An arginine stands on a strand of the target, a BFN domain-containing protein from Planctomycetota, offering a partner both a positive charge and a long, partly greasy side chain. Leucines, isoleucines and another arginine share the strand, which runs into a loop carrying a glutamate and a methionine.

Target sequence: MLVPVNISRLLIREMADSQFVTLQEVEGSRSFPIAIGLNEAFAIERRMNGTVPPRPQTHDLLDSILASMDAKLVRIEIHDLDAGTFHARLVLEHEGRSITVDSRPSDALALGVASDTPVFVEDAVIEEAGSVASSSDGGGPSESPGFDEDLDEDDSEFQ

Starting binder, a 63-residue minibinder: LRYIEVPFNLEDKWNFITIIDVNGGGDEELEREIEEILEEIREVRDDPEEVARLLERLVRLLQ

Structure prediction before any mutation:
Amino acid sequence: MLVPVNISRLLIREMADSQFVTLQEVEGSRSFPIAIGLNEAFAIERRMNGTVPPRPQTHDLLDSILASMDAKLVRIEIHDLDAGTFHARLVLEHEGRSITVDSRPSDALALGVASDTPVFVEDAVIEEAGSVASSSDGGGPSESPGFDEDLDEDDSEFQ
Amino acid sequence: LRYIEVPFNLEDKWNFITIIDVNGGGDEELEREIEEILEEIREVRDDPEEVARLLERLVRLLQ
């Protein structure tokens, strides 16, 4: 079951290996963080803020491509948490047809924030992500808040 | 949007902590705790060990 969420917080620390975007239920109290890369965090920040760069950056270019093809980003779904990695998809509409595109959550969010695109998470995903955050209160806390997207692994192995 | 940016010095380079609070946070106690940590970072921003310790505390709070 898909649950609507919003970005509630973005934490950027340039010296750190990863940054955090926190998603919170629209009509509930559950929240969870996603570890993301610095470039993607800056893209989210800039596009939430409405700052327009002198030349289109990647997510601005993606918007222009969608617009040029008469496709609309309808919603974002964070639908799986697999081996510590969140998976998202873009749901597009083109010529009355629904199209899904695999995406990292960070890229999906960076794309969608400029147009207030609705974001959803599978109930099982937010339940799993929230339980890890709860359980980290007494031990040696990790810099990673449980789970990330695929980006950090790709940096070490190329992709 | 609430936009908080705190500069600090690490290894002779200026860095920033940026917090963007989009939904205005309904938890005033959490927001007050965040502000207290940020103010401490501003006060010790030339001491990398203290900054690192405060950053770890901030991350745990925001998880």

All structures and binding outcomes here are computational estimates, and none has been measured. The starting design has no reliably predicted position on the target and serves as the first running best.

## Variant 1: L1S+F16I+T18L

If the binder is given L1S+F16I+T18L, it will likely bind the target worse. Serine replaces leucine at the binder's N-terminus, while its second strand trades an aromatic ring for isoleucine and a small polar threonine for leucine. Neither design settles into a trustworthy pose, so contacts cannot explain the decline, and no single change can be blamed. The starting design remains the running best.

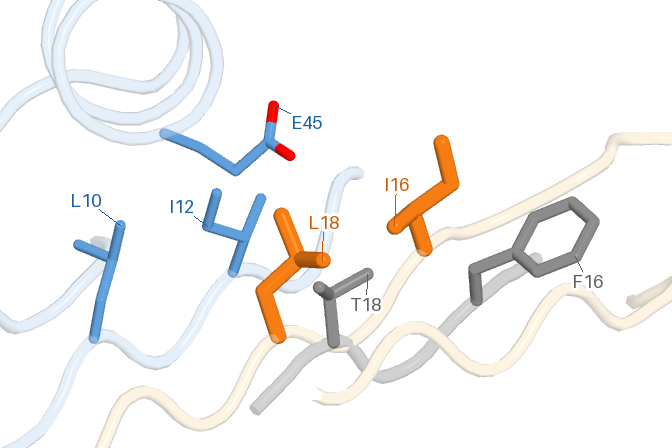
T18L and F16I near target Leu10, Ile12 and Glu45, with old side chains in gray, new ones in orange and target residues in blue. Each close-up shows one of several predicted models, with close polar atoms joined by dashes; the text goes by what most predictions agree on, which may be fewer bonds.

## Variant 2: I19L

With I19L, the predicted affinity of the binder for the target rises. The model now places the binder with confidence, and Leu19, on its second strand, rests against target Arg9 and Leu11. Leucine is the same size as isoleucine but branches farther from the backbone, which may suit the surface formed by a target leucine and the hydrocarbon stem of an arginine. I19L is carried forward.

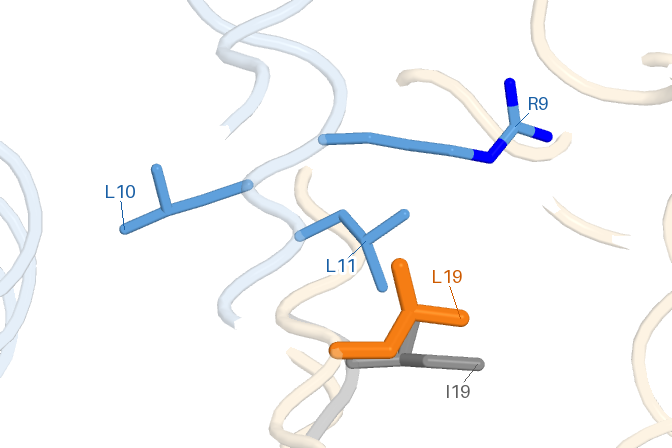
I19L beside target Arg9, Leu10 and Leu11.

## Variant 3: F16Y+V22L

Relative to the running best, F16Y+V22L makes an about equivalent binder in the prediction. Both changes lie on the binder's second strand. Phe16 only grazes target Ile12, Arg13 and Glu14, whereas Tyr16 lies against Glu14 and forms a backbone hydrogen bond with it. Leu22 keeps valine's backbone bond and contact with target Ser8, and also reaches Ile7 and Met48.

Meanwhile, binder Glu5 comes close to target Glu45, and repulsion between these acids may offset the added packing. Neither change is kept.

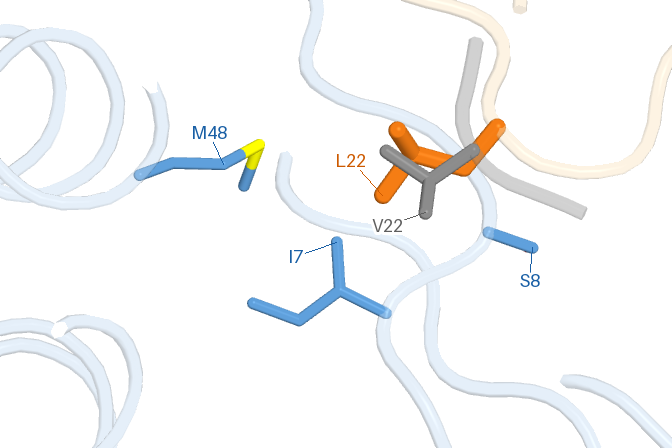
V22L with target Ile7, Ser8 and Met48.

## Variant 4: N15Q+D21E+G24A

The binder is altered by N15Q+D21E+G24A, and its modelled grip on the target tightens. On the second strand, Asn15 hardly reaches target Glu14, while the longer Gln15 leans on target Met15. Binder Asp21 only brushes target Ser8 and Arg9, but Glu21 lies along Arg9 and forms a salt bridge with it. Loop position 24 makes no lasting contact as either glycine or alanine.

An extra methylene plausibly gives each strand residue the reach it needs, although the changes arrive together and none can take the credit alone. All three join the running best.

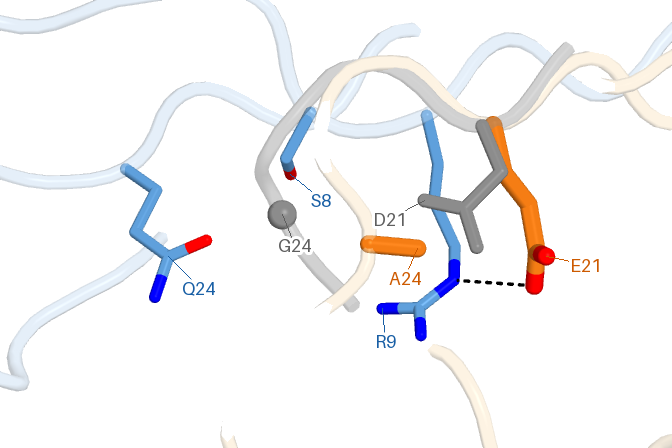
D21E and G24A near target Ser8, Arg9 and Gln24.

## Variant 5: N23I

If the binder is given N23I, it will likely bind the target far worse. Asn23 sits in the loop after the binder's second strand and has no persistent contact with the target, yet with isoleucine there the model can no longer place the binder reliably. Asparagine readily adopts turn conformations that are difficult for a beta-branched residue, so the cost may lie in the binder's own shape. The change is dropped.

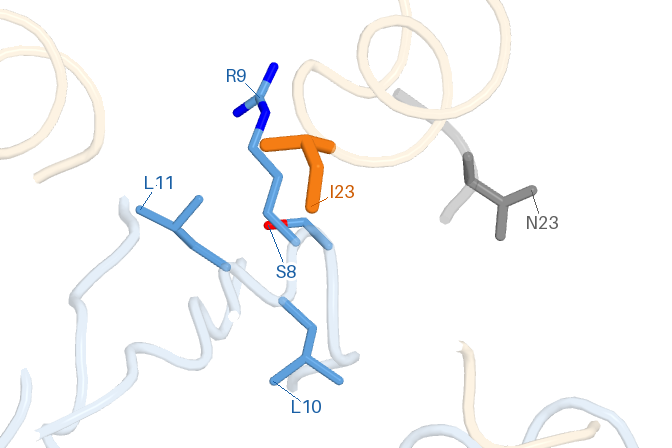
N23I, laid onto the earlier design's pose, with target Ser8, Arg9, Leu10 and Leu11.

## Variant 6: L55I

With L55I, the computed affinity stays about where it was. Leu55, on the binder's second helix, rests against target Arg13, and isoleucine makes only glancing contact there. That this costs so little suggests that close hydrophobic packing at this position contributes little. The running best keeps Leu55.

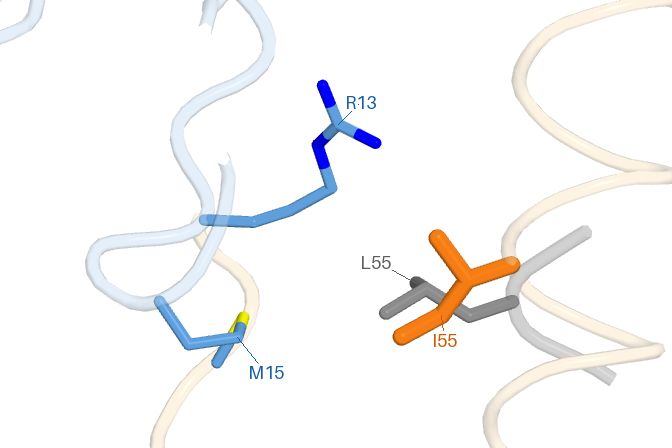
L55I near target Arg13 and Met15.

## Variant 7: L19F

Relative to the running best, L19F makes the binder a poorer predicted binder of the target. Phe19 touches the same target residues as Leu19, Arg9 and Leu11, so the contacts alone do not explain the loss. A large, flat ring may fit this spot less well. Since isoleucine also fares worse here, the preference seems to be for leucine's particular shape, and Leu19 stays.

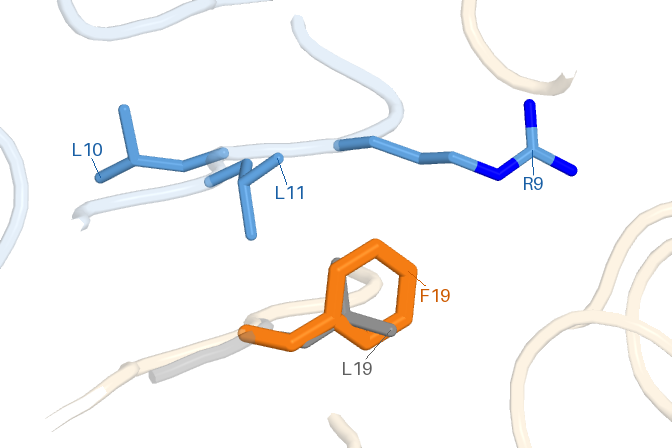
L19F beside target Arg9, Leu10 and Leu11.

## Variant 8: V22L+L55E

The binder is altered by V22L+L55E, and its grip is predicted to tighten. In the running best, Val22 already touches target Ile7, Ser8 and Met48 and bonds to the backbone of Ser8, and leucine preserves all of this. On the second helix, Glu55 lies against target Arg13 as leucine did. It brings a complementary charge, though no salt bridge appears between them.

Elsewhere, binder Glu31 gains a salt bridge with target Arg9, binder Leu10 replaces Phe8 against target Met15, and binder Gln63 leaves target Pro33. V22L brought no gain alongside F16Y, which hints at a role for Glu55, but the background differs and neither change is tested alone. Both are carried forward.

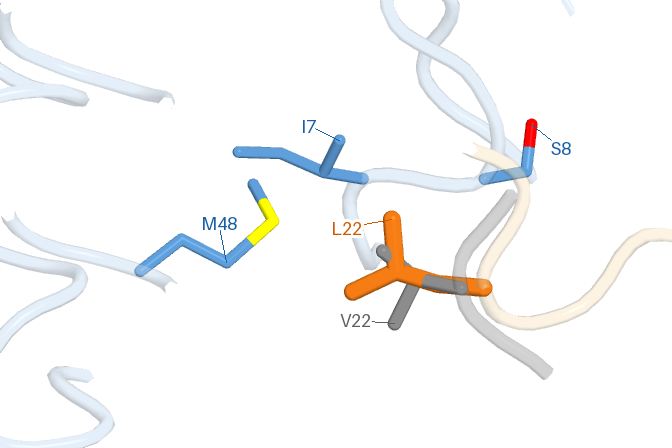
V22L with target Ile7, Ser8 and Met48.

## Variant 9: Q15L

If the binder is given Q15L, it will likely bind the target much more weakly. Gln15, on the second strand, lies against target Met15, and with leucine in its place the predicted docking becomes unreliable. A hydrophobic side chain might seem a natural partner for methionine, but that is evidently not enough here. The contacts offer no explanation, and Gln15 is retained.

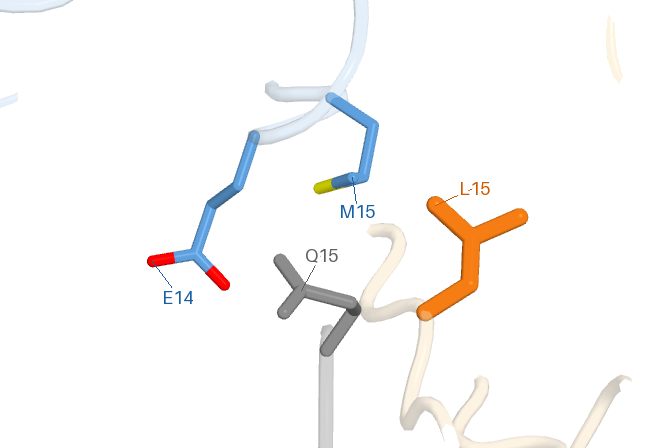
Q15L near target Glu14 and Met15.

## Variant 10: L58F

With L58F, the predicted affinity falls sharply. Leu58, on the binder's second helix, only skims target Leu11. Phenylalanine offers more hydrophobic surface, but the model loses confidence in where the binder sits. The ring may crowd the interface or disturb the packing of the helix within the binder. The running best is unchanged.

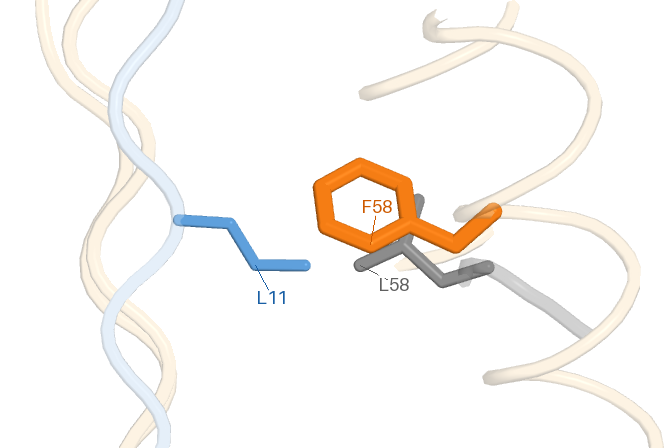
L58F beside target Leu11.

## Variant 11: E35D

Relative to the running best, E35D makes a better binder in the model. The change shortens an acidic side chain on the binder's first helix, and neither residue holds a contact with the target. The new interaction is elsewhere: binder Gln63, at the C-terminus, forms a hydrogen bond to the backbone of target Gly146. Any benefit is presumably indirect, as nothing at position 35 accounts for it. E35D is kept.

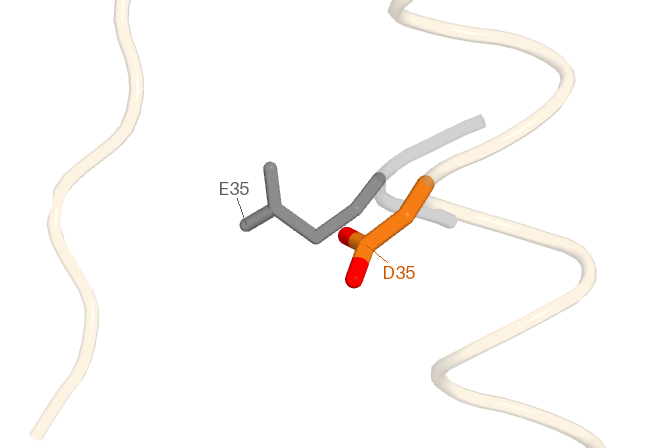
E35D, with no target residue close enough to be drawn.

## Variant 12: N23I

The binder is again altered by N23I, and its predicted grip loosens greatly. In the current running best, loop residue Asn23 touches target Ser8, and isoleucine once more leaves the binder without a dependable placement. The same outcome arose when Asn23 had no lasting contact, so a disturbed loop is a likelier cause than the loss of Ser8. Asn23 stays.

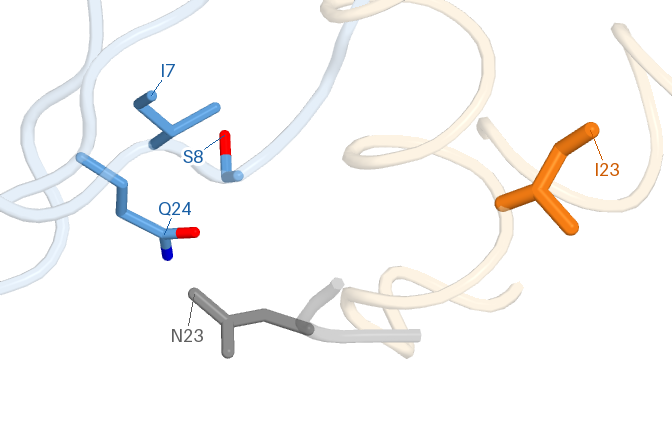
N23I, laid onto the earlier design's pose, near target Ile7, Ser8 and Gln24.

## Variant 13: L19E+V59Y+Q63V

If the binder is given L19E+V59Y+Q63V, it will likely bind the target far worse. No credible pose remains, and each change replaces a residue at the interface. Glu19 puts a charge where leucine meets target Arg9 and Leu11. Tyr59 adds bulk on the second helix, where valine lies against target Arg13 and Phe20. Val63 replaces the glutamine that touches target Pro145 and bonds to the backbone of Gly146, and its side chain cannot form hydrogen bonds. Any of these could be responsible, and none is carried forward.

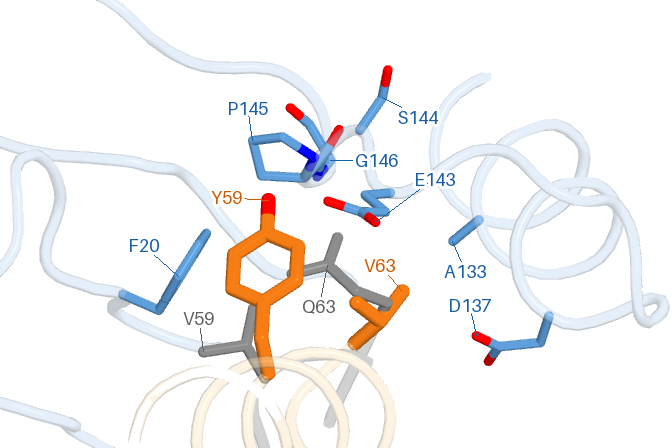
Q63V and V59Y, laid onto the earlier design's pose, with target residues including Phe20, Pro145 and Gly146.

## Variant 14: Q15V

With Q15V, the computed affinity rises. Val15 touches target Met15 as glutamine did. Its neighbor, binder Phe16, now lies against target Glu14 and gains a backbone hydrogen bond with it, while binder Ile17 loses its packing against target Arg13.

Leucine fared badly at position 15, so hydrophobicity alone cannot explain the gain. Valine is compact and favors strand conformations, which may help this end of the strand pair with the target. Q15V enters the running best.

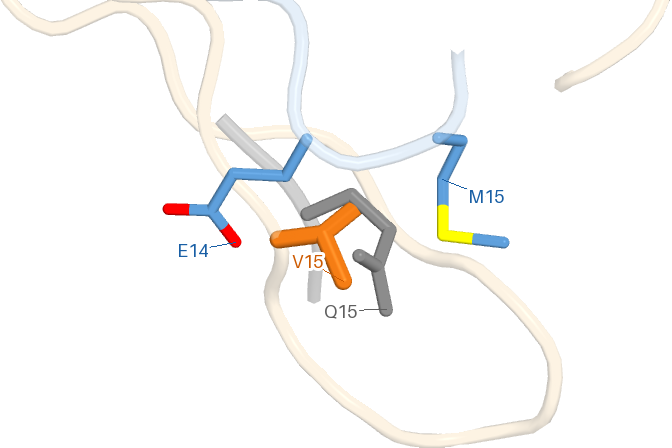
Q15V near target Glu14 and Met15.

## Variant 15: I17L

Relative to the running best, I17L makes the binder a better predicted binder of the target. Ile17, on the second strand, merely brushes target Leu11, Ile12 and Arg13, whereas Leu17 settles against Leu11 and Arg13. Binder Thr18 also gains contact with target Ile12, and binder Val51 takes over from Val15 against target Met15.

As at position 19, moving the branch outward seems to suit a surface made of a leucine and an arginine stem. The change is kept.

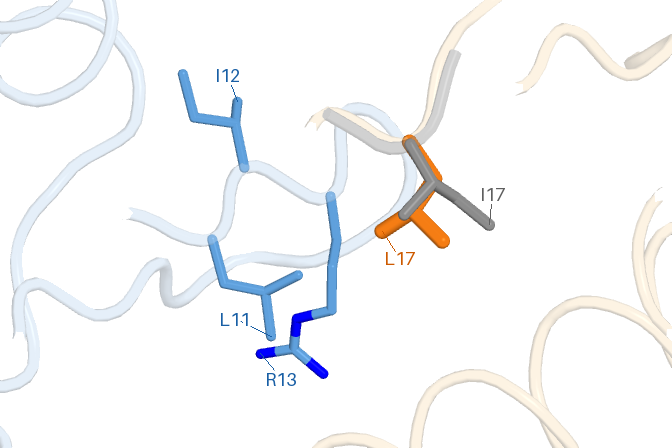
I17L with target Leu11, Ile12 and Arg13.

## Variant 16: F16Y

The binder is altered by F16Y, and its modelled grip stays much as it was. On the second strand, either ring lies against target Glu14, and either residue forms the backbone hydrogen bond with it. That bond needs no hydroxyl, and tyrosine adds no new interaction. Phe16 is retained.

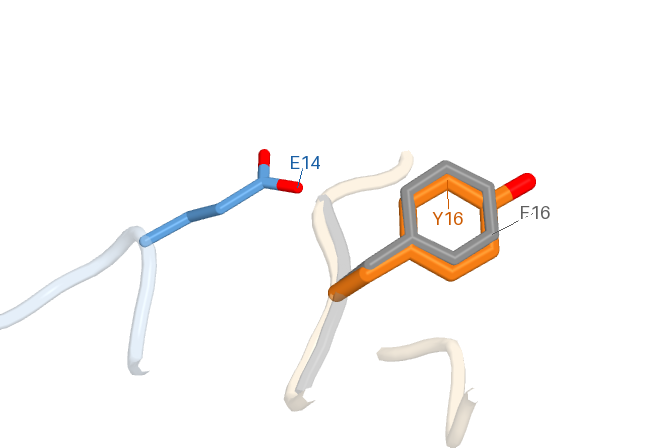
F16Y beside target Glu14.

## What the target wants

The best design overall is variant 15, which differs from the start by N15V+I17L+I19L+D21E+V22L+G24A+E35D+L55E. It is predicted to bind far better than the start, through a confidently modelled interface.

Final sequence: LRYIEVPFNLEDKWVFLTLIELNAGGDEELEREIDEILEEIREVRDDPEEVARLEERLVRLLQ

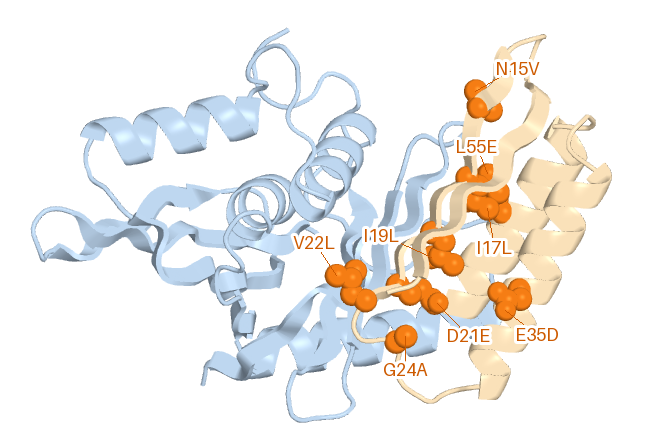
The whole final complex, with the target in pale blue, the binder in pale orange and the side chains that differ from the start as orange spheres.

The predictions favor a binder that lays a strand alongside the target's own. Binder Phe16, Thr18, Ile20 and Leu22 form backbone hydrogen bonds with target Glu14, Ile12, Leu10 and Ser8, respectively. Between them, leucines at binder positions 17 and 19 cover target Leu11 and the flanking arginines, and both outperform isoleucine. Position 15 does best with a compact valine, position 16 accepts phenylalanine or tyrosine, and an aliphatic side chain at 22 reaches target Met48.

The favored design also surrounds the target's arginines with acids. Binder Glu21 and Glu31 form salt bridges with Arg9, while Glu56 bridges to Arg13 and Glu55 lies against it, though none of these is tested alone. Binder Phe8, Val51 and Ala52 gather around target Met15, and Val59 meets Arg13, Phe20 and Pro145. Binder Tyr3 hydrogen-bonds to target Glu45, where the nearby binder Glu5 remains a possible source of repulsion.

The predictions argue against phenylalanine at binder positions 19 and 58, leucine at 15, isoleucine in place of the loop's Asn23, and the combination L19E+V59Y+Q63V. They favor modest side chains of the appropriate shape along the paired strand, with negative charge within reach of the arginines.